# A minibinder against a phosphopantetheine binding protein

The target is a phosphopantetheine binding protein from Nocardiopsaceae, possibly a single domain of it.

Target sequence: MTGPPWADAERDSRATAAWIAGLYAHILEVGDVSADSDFFVLGGTSLLAMRLLDTIAETTGTRIPVRAFYHATRVSELAREVDARLPDATRGA

The starting minibinder, 63 residues long: SDEKARRLEALLAGPDPEAVRAFVRENPAAVRRVLREMPPGEFRRELLEEFFGADESFLAADD

A model of the two together, with the target as the first chain:
């Protein structure tokens, strides 16, 4: 299983936020994504949100509920939702 | 139209669930067009259930 750069060790929300900012930048084709950037303000759509959450699930094994995402559309907020659901290091392969 | 699709997106990202439900009642065809672009799956089902108070049968209706 391949995930964020720190996936085989200790995780924190700063590393997750950097990874999610990269996903926003890639999916939305924009630069300069920061921790307080909002997915829909940057031009996201529901279809792109589906792709974002599918990518997170595929990469991390963690499915973010749709309602949780719509309450956490900024990079830092989504990072916290992901971190709250990530398996501990003891759950690794 | 594209304008209705953009309005739906803005409402979904906003804080008012009642506004989303009202928009769906007033614009069912436009909402169906947006949702039919998505493949069947957990995201679409959750969106229908959590935000629209509907299920997949909503997408089968004729416009």
């Amino acid at each position: 299983m391949t995930g964020p750069p720190w996936a085989d060790a200790e995780r924190d929300s700063r590393a997750t936020a950097a990874w999610i900012a990269g996903l926003y930048a890639h999916i939305l084709e924009v630069g300069d994504v920061s921790a307080d950037s909002d997915f829909f303000v940057l031009g996201g759509t529901s279809l792109l949100a589906m792709r974002l959450l599918d990518t997170i699930a595929e990469t991390t094994g963690t499915r973010i509920p749709v309602r949780a995402f719509y309450h956490a559309t900024r990079v830092s907020e989504l990072a916290r939702e992901v971190d709250a659901r990530l398996p501990d290091a003891t759950r690794g392969a | 139209s594209d304008e209705k699709a953009r309005r739906l997106e803005a409402l979904l990202a906003g804080p008012d669930p009642e506004a989303v439900r009202a928009f769906v009642r007033e614009n069912p065809a436009a909402v169906r067009r947006v949702l039919r672009e998505m493949p069947p799956g957990e995201f679409r089902r959750e969106l229908l259930e959590e935000f629209f108070g509907a299920d997949e049968s909503f997408l089968a209706a004729d416009d």

The site is mostly helical, with the target's Phe40, Leu47, Ala49, Met50, Leu53, Val66 and Tyr70 forming a hydrophobic surface. Its polar side chains include Thr45, Ser46, Arg63, Arg67 and His71. The binder meets it with helix 1, helix 4 and the loop leading into helix 4.

Every structure here is modelled, and every binding outcome is a prediction from that modelled interface, not a measurement. Each variant is built from, and compared with, the best design so far, called the reference.

## Proline 39 to valine

The binder's Pro39, in the loop before helix 4, rests on the target's Met50. The valine variant is predicted to bind far less tightly than the reference. It has no reliable pose. Valine is also hydrophobic, so the missing ingredient may be proline's restraint on the backbone.

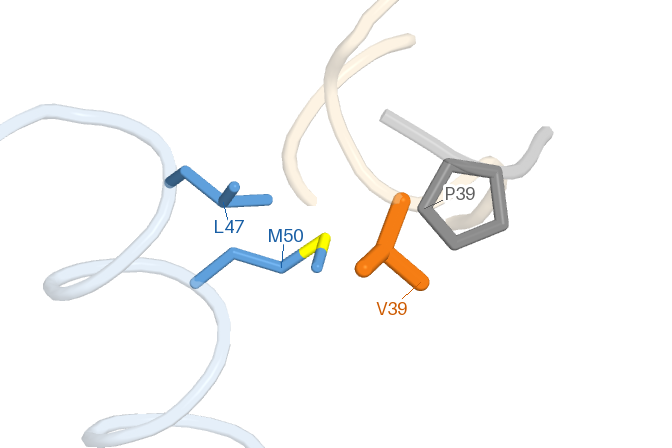
Proline 39 to valine, laid onto the earlier pose near the target's Leu47 and Met50, with the old side chain gray, the new one orange and target residues blue. Throughout, dashed lines are the polar contacts of just the one model drawn; the text counts only contacts that most of the models share.

## Phenylalanine 51 to tyrosine

Phe51, on the binder's helix 4, lies against the target's Val66, Arg67 and Tyr70. The model suggests that tyrosine here lowers affinity. The complex is left uncertain, but a hydroxyl on a rigid ring may be hard to accommodate in this largely nonpolar contact.

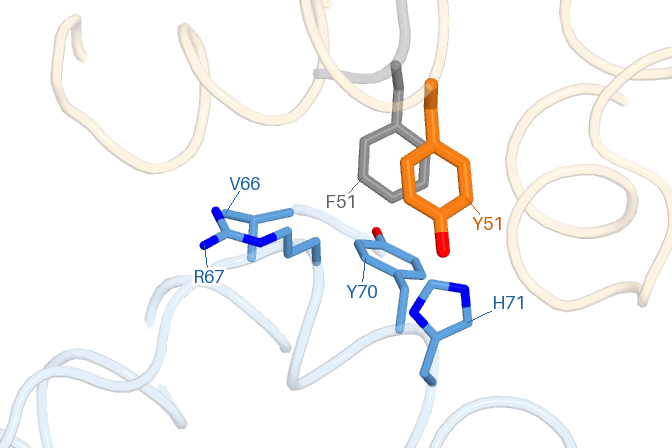
Phenylalanine 51 to tyrosine, with the target's Val66, Arg67, Tyr70 and His71.

## Proline 17 to glutamate, alanine 54 to leucine and alanine 61 to glutamate

The binder's Pro17 is in helix 2, Ala54 and Ala61 are in loop, and none touches the target consistently. One would expect the triple variant to bind more tightly, and it becomes the reference. Glu17 forms a salt bridge with the target's Arg67, while the other two still make no steady contact. That charge pairing is a plausible reason, though the three changes cannot be separated.

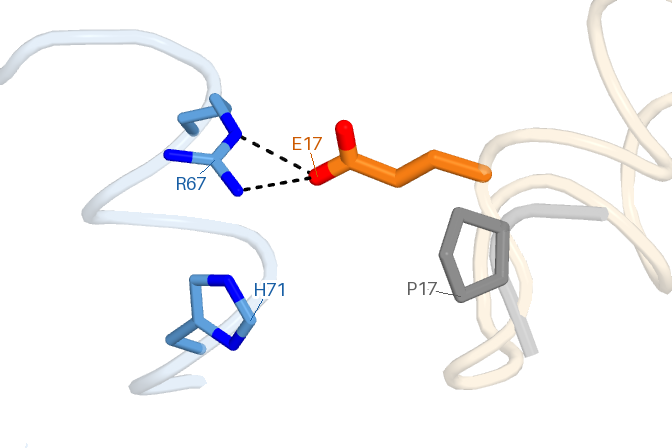
Proline 17 to glutamate, with the target's Arg67 and His71.

## Leucine 12 to alanine

Leu12, on the binder's helix 1, leans on the target's Tyr70. With alanine, predicted binding is weaker than the reference's. Ala12 still touches that tyrosine, and the binder's Leu47 picks up a contact with the target's Val66, but a methyl group probably covers too little of the ring.

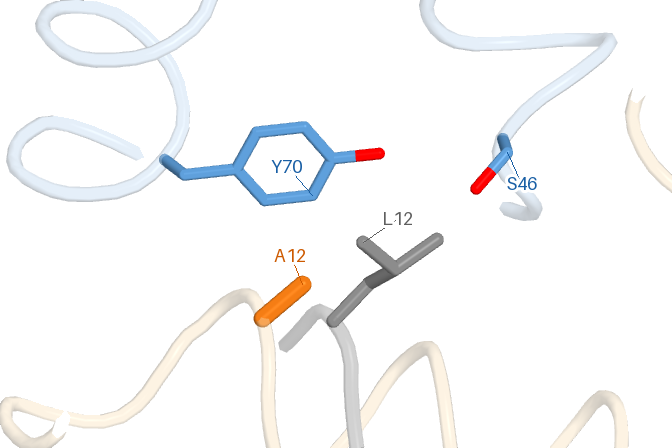
Leucine 12 to alanine, with the target's Ser46 and Tyr70.

## Glutamate 9 to glycine

The binder's Glu9, in helix 1, sits against the target's Thr45 and Ser46, hydrogen bonding to the serine's backbone and side chain. Glycine leaves modelled affinity lower than before. It only grazes the target's Phe40, Ser46 and Tyr70. The lost hydrogen bonds are the likely cost, and glycine may also loosen the helix.

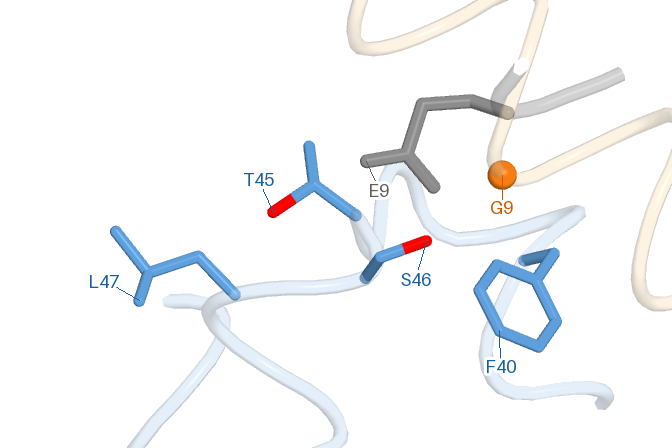
Glutamate 9 to glycine, with the target's Phe40, Thr45, Ser46 and Leu47.

## Proline 15 to alanine

Pro15, in the loop after the binder's helix 1, has no lasting contact with the target. One would expect the alanine variant to bind more tightly, and it takes over as the reference. Ala15 settles against the target's His71, and the binder's Glu17 gains a hydrogen bond to the same histidine. Removing the proline may let this stretch fit more closely.

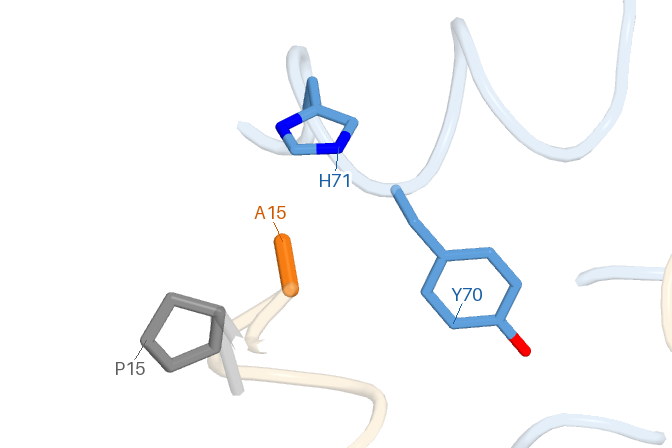
Proline 15 to alanine, with the target's Tyr70 and His71.

## Alanine 13 to leucine

Ala13, at the end of the binder's helix 1, touches the target's Phe40. The leucine variant is predicted to bind much more weakly than the reference. No convincing complex emerges, perhaps because this close approach leaves no room for a long, branched side chain.

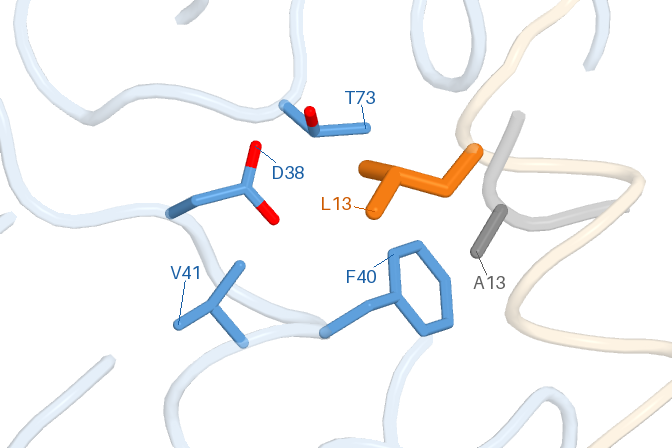
Alanine 13 to leucine, with the target's Asp38, Phe40, Val41 and Thr73.

## Methionine 38 to aspartate

The binder's loop residue Met38 contacts the target's Ser46 in this reference. The model suggests that aspartate cuts affinity sharply. The pose becomes unreliable. A short, charged side chain probably sits poorly so near the target's nonpolar Leu47 and Met50.

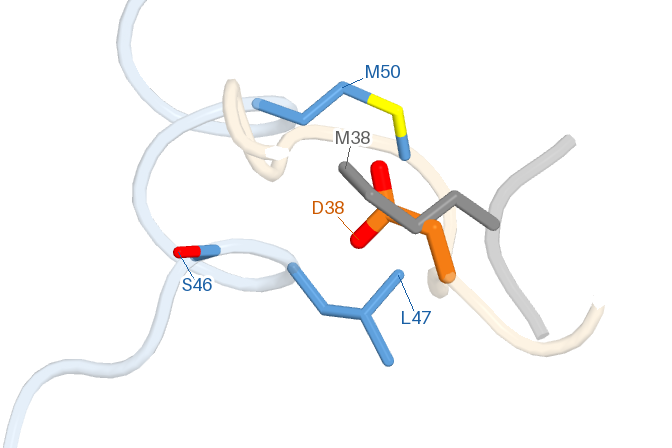
Methionine 38 to aspartate, laid onto the earlier pose, with the target's Ser46, Leu47 and Met50.

## Glutamate 42 to aspartate

Glu42, on the binder's helix 4, only brushes the target's Arg63 here, though they formed a salt bridge in the starting design. One would expect the aspartate variant to bind far more weakly. It yields no dependable pose. Shorter reach or aspartate's poorer fit in helices could contribute, but so light a contact hardly explains the drop.

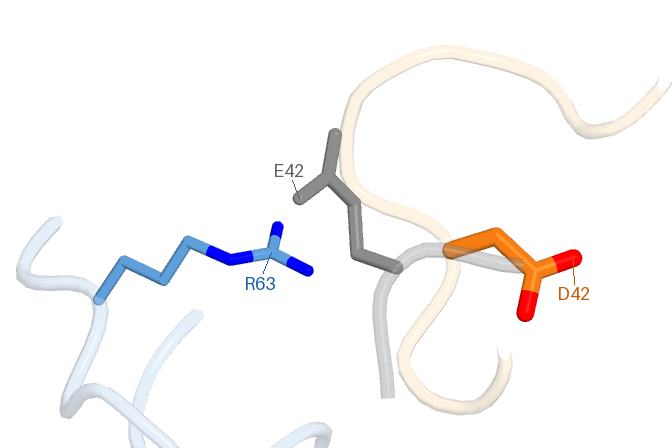
Glutamate 42 to aspartate, with the target's Arg63.

## Alanine 13 to proline

This change replaces the binder's methyl group beside the target's Phe40 with a compact ring. The variant is predicted to bind about as tightly as the reference, which stays in place. Pro13 touches the target's Phe40 and Tyr70, and the backbones of binder Gly14 and Ala15 hydrogen bond to Tyr70's backbone and to His71, respectively. However, His71 loses its packing with Ala15 and its hydrogen bond with Glu17, so gains and losses appear to cancel.

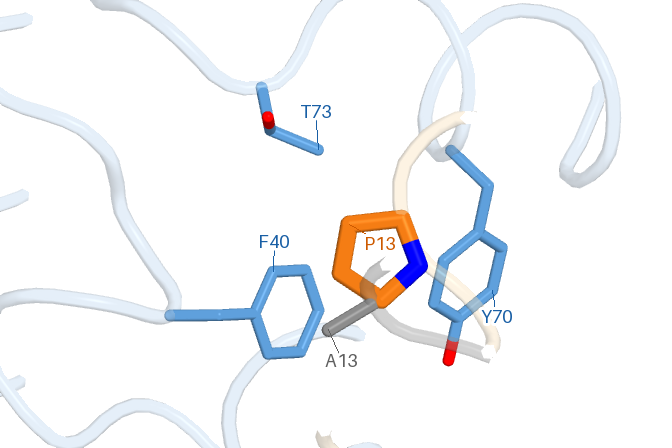
Alanine 13 to proline, with the target's Phe40, Tyr70 and Thr73.

## Glutamate 9 to leucine, glutamate 17 to proline and glutamate 46 to glutamine

The binder's Glu9 hydrogen bonds to the target's Ser46, and Glu17 engages Arg67 and His71. Glu46, on binder helix 4, pairs with the target's Arg63, touches Val66 and hydrogen bonds to its backbone. Together, the changes leave modelled affinity far lower. No trustworthy pose remains. Removing three carboxylates plausibly strips away much of the polar anchoring, though no single change can be blamed.

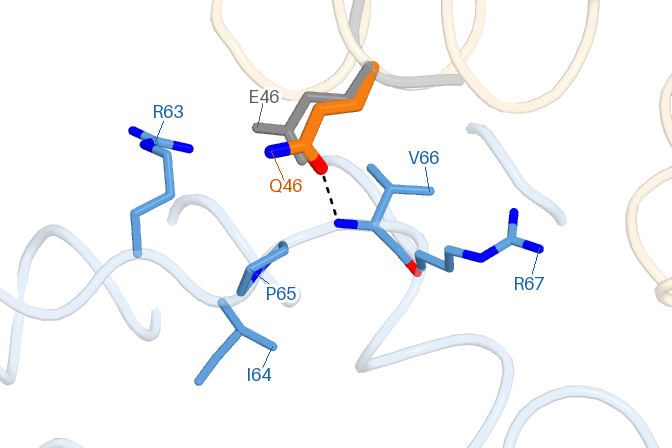
Glutamate 46 to glutamine, with the target's Arg63, Ile64, Pro65, Val66 and Arg67.

## Phenylalanine 43 to tryptophan

Phe43, on the binder's helix 4, nestles among the target's Ala49, Met50, Leu53, Val66 and Tyr70. One would expect the tryptophan variant to bind much more weakly. Trp43 keeps all those neighbours and adds the target's Ser46, so lost contacts are not the explanation. The larger ring may crowd a hollow that phenylalanine already fills.

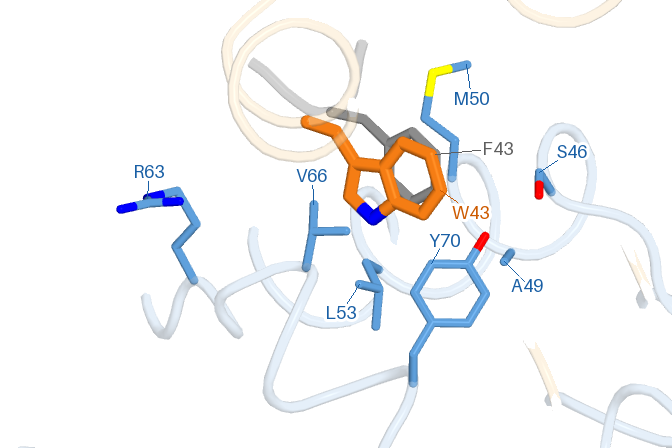
Phenylalanine 43 to tryptophan, with the target's Ser46, Ala49, Met50, Leu53, Arg63, Val66 and Tyr70.

## Glutamate 50 to aspartate

Glu50, on the binder's helix 4, makes only glancing contact with the target's Arg67. Predicted binding with aspartate is about the same, and the reference is kept. Asp50 touches the arginine just as lightly, suggesting that side-chain length matters little here.

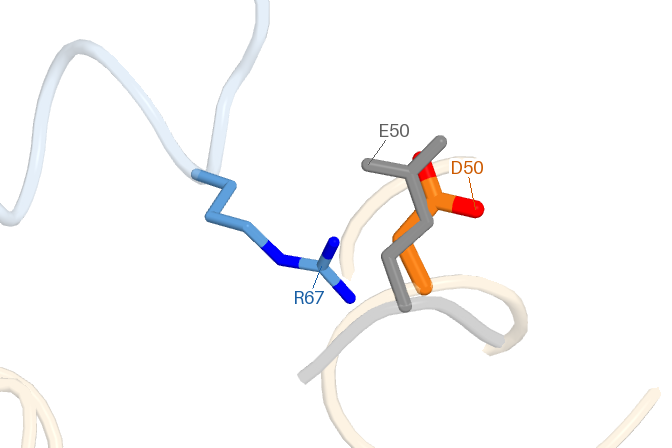
Glutamate 50 to aspartate, with the target's Arg67.

## Proline 39 to valine, on the current reference

The binder's Pro39 still rests on the target's Met50. The model suggests that valine again leaves affinity far lower. Once more the pose is uncertain, consistent with a need for proline's shape that the intervening changes have not relieved.

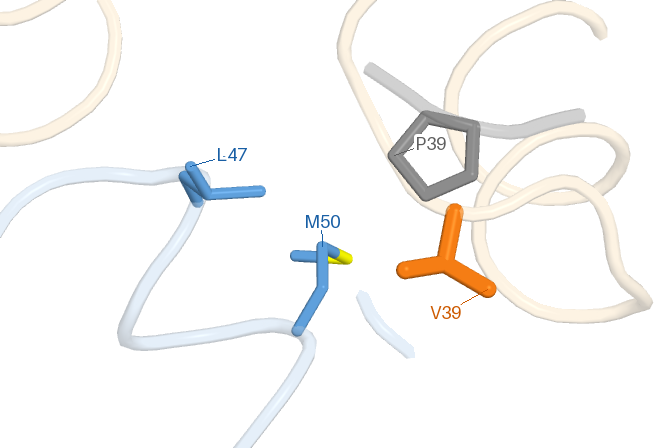
Proline 39 to valine, with the target's Leu47 and Met50.

## Glutamate 17 to serine, glutamate 42 to alanine and phenylalanine 43 to tyrosine

The binder's Glu17 holds the target's Arg67 and His71, Glu42 skims Arg63, and Phe43 fills the hydrophobic hollow. One would expect this variant to bind more weakly than the reference.

Ser17 and Ala42 only graze their respective arginines. Tyr43 leaves the target's Ala49 and Tyr70 for Asp54, Arg63 and Ile64, hydrogen bonding to the Ile64 backbone. The binder's Ala15 and Pro39 lose their contacts, while Phe51 gains the target's Val66. Both the lost salt bridge and the shifted ring could contribute.

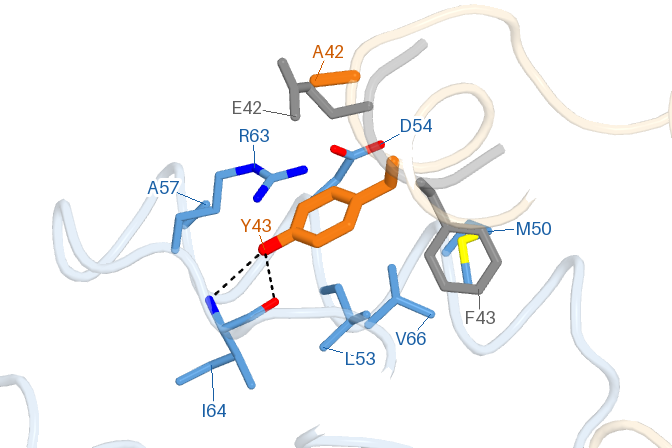
Phenylalanine 43 to tyrosine and glutamate 42 to alanine, with the target's Met50, Leu53, Asp54, Ala57, Arg63, Ile64 and Val66.

## Phenylalanine 51 to methionine

In this reference, the binder's Phe51 packs only against the target's Tyr70. The methionine variant is predicted to bind far more tightly, and becomes the new reference. Met51 lies against both Arg67 and Tyr70. A flexible, nonpolar chain can probably follow this surface better than the rigid ring of phenylalanine or tyrosine.

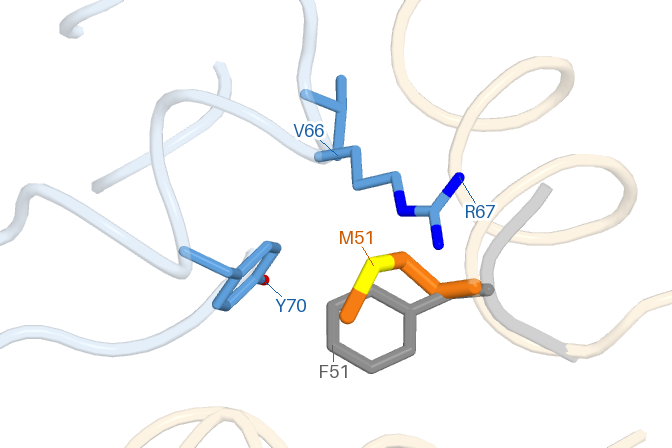
Phenylalanine 51 to methionine, with the target's Val66, Arg67 and Tyr70.

## Glutamate 42 to tryptophan

The binder's Glu42 now packs against the target's Arg63 and forms a salt bridge with it. Tryptophan leaves modelled affinity much lower than before. The binder finds no reliable placement. Lost charge and added bulk may both matter, although the aspartate result suggests that charge alone is not enough.

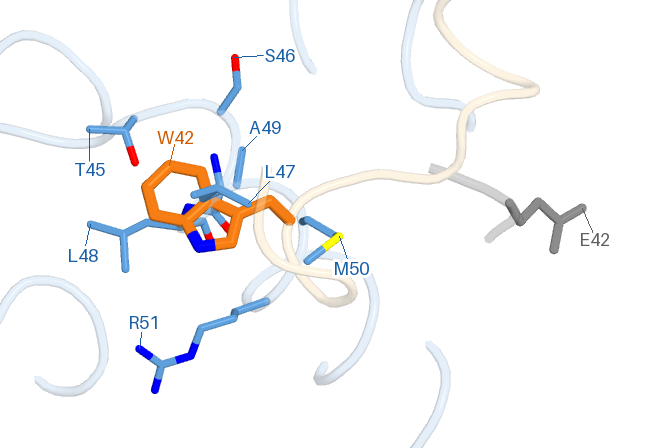
Glutamate 42 to tryptophan, laid onto the earlier pose, with the target's Thr45 through Arg51.

## Glutamate 9 to glutamine, leucine 12 to isoleucine and glutamate 50 to aspartate

The binder's Glu9 grips the target's Thr45 and Ser46, Leu12 leans on Tyr70, and Glu50 just reaches Arg67. One would expect this combination to bind far more weakly.

Gln9 touches the target's Phe40 and Thr45 and keeps the hydrogen bond to Ser46's backbone, but loses the one to its side chain. Ile12 still meets Tyr70, and Asp50's backbone hydrogen bonds to Arg67. Elsewhere, binder Glu17 loses its Arg67 packing and His71 hydrogen bond, and Phe43 loses Tyr70. Aspartate 50 alone made little difference earlier, so suspicion falls on the helix 1 changes, without singling out either.

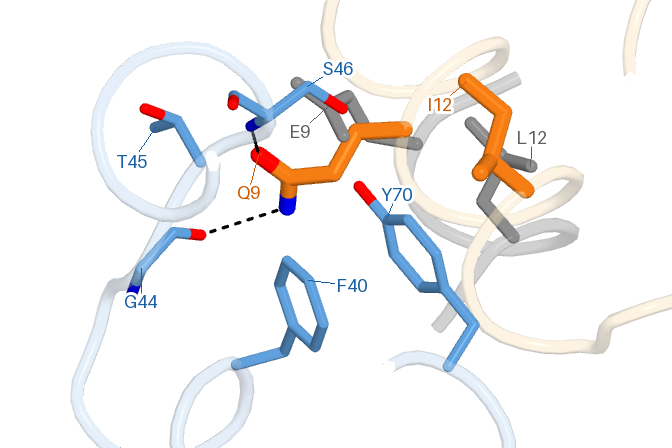
Glutamate 9 to glutamine and leucine 12 to isoleucine, with the target's Phe40, Gly44, Thr45, Ser46 and Tyr70.

## The final design

The best design carries proline 15 to alanine, proline 17 to glutamate, phenylalanine 51 to methionine, alanine 54 to leucine and alanine 61 to glutamate. It is predicted to bind far more tightly than the starting design, with a confidently modelled interface.

Final sequence: SDEKARRLEALLAGADEEAVRAFVRENPAAVRRVLREMPPGEFRRELLEEMFGLDESFLAEDD

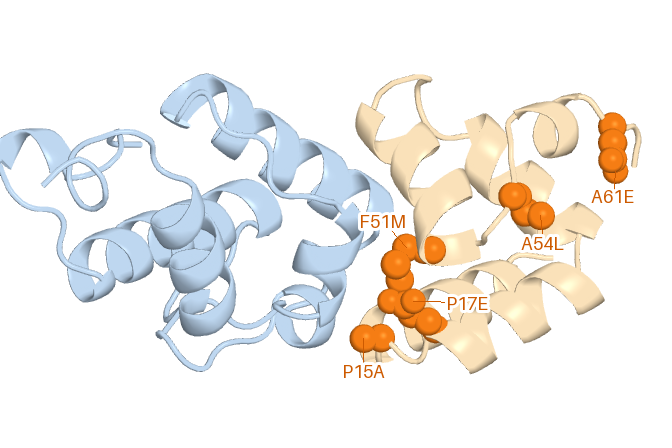
The whole final complex, with the target pale blue, the binder pale orange and side chains that differ from the start as orange spheres.

## What this target wants from a binder

The predictions favor a closely fitted hydrophobic centre. The binder's Phe43 occupies the hollow around the target's Met50, Leu53 and Val66, while Leu12 and a flexible Met51 cover Tyr70. Binder position 13 suits a compact residue, alanine or proline, against the target's Phe40, and position 15 suits alanine against His71. In the loop before helix 4, the predictions favor keeping Met38 and Pro39.

Around that centre they favor glutamates: binder Glu9 at the target's Ser46, Glu42 at Arg63, Glu17 at Arg67 and His71, and Glu46 at the Val66 backbone. The last two were changed only in combinations, so their individual worth is less certain. Binder position 50 accepts either acidic residue.

On the binder, the predictions argue against extra bulk at 13, 42 and 43, a tyrosine ring at 51, aspartate at 38, valine at 39, and trimming the side chains at 9, 12 or 42.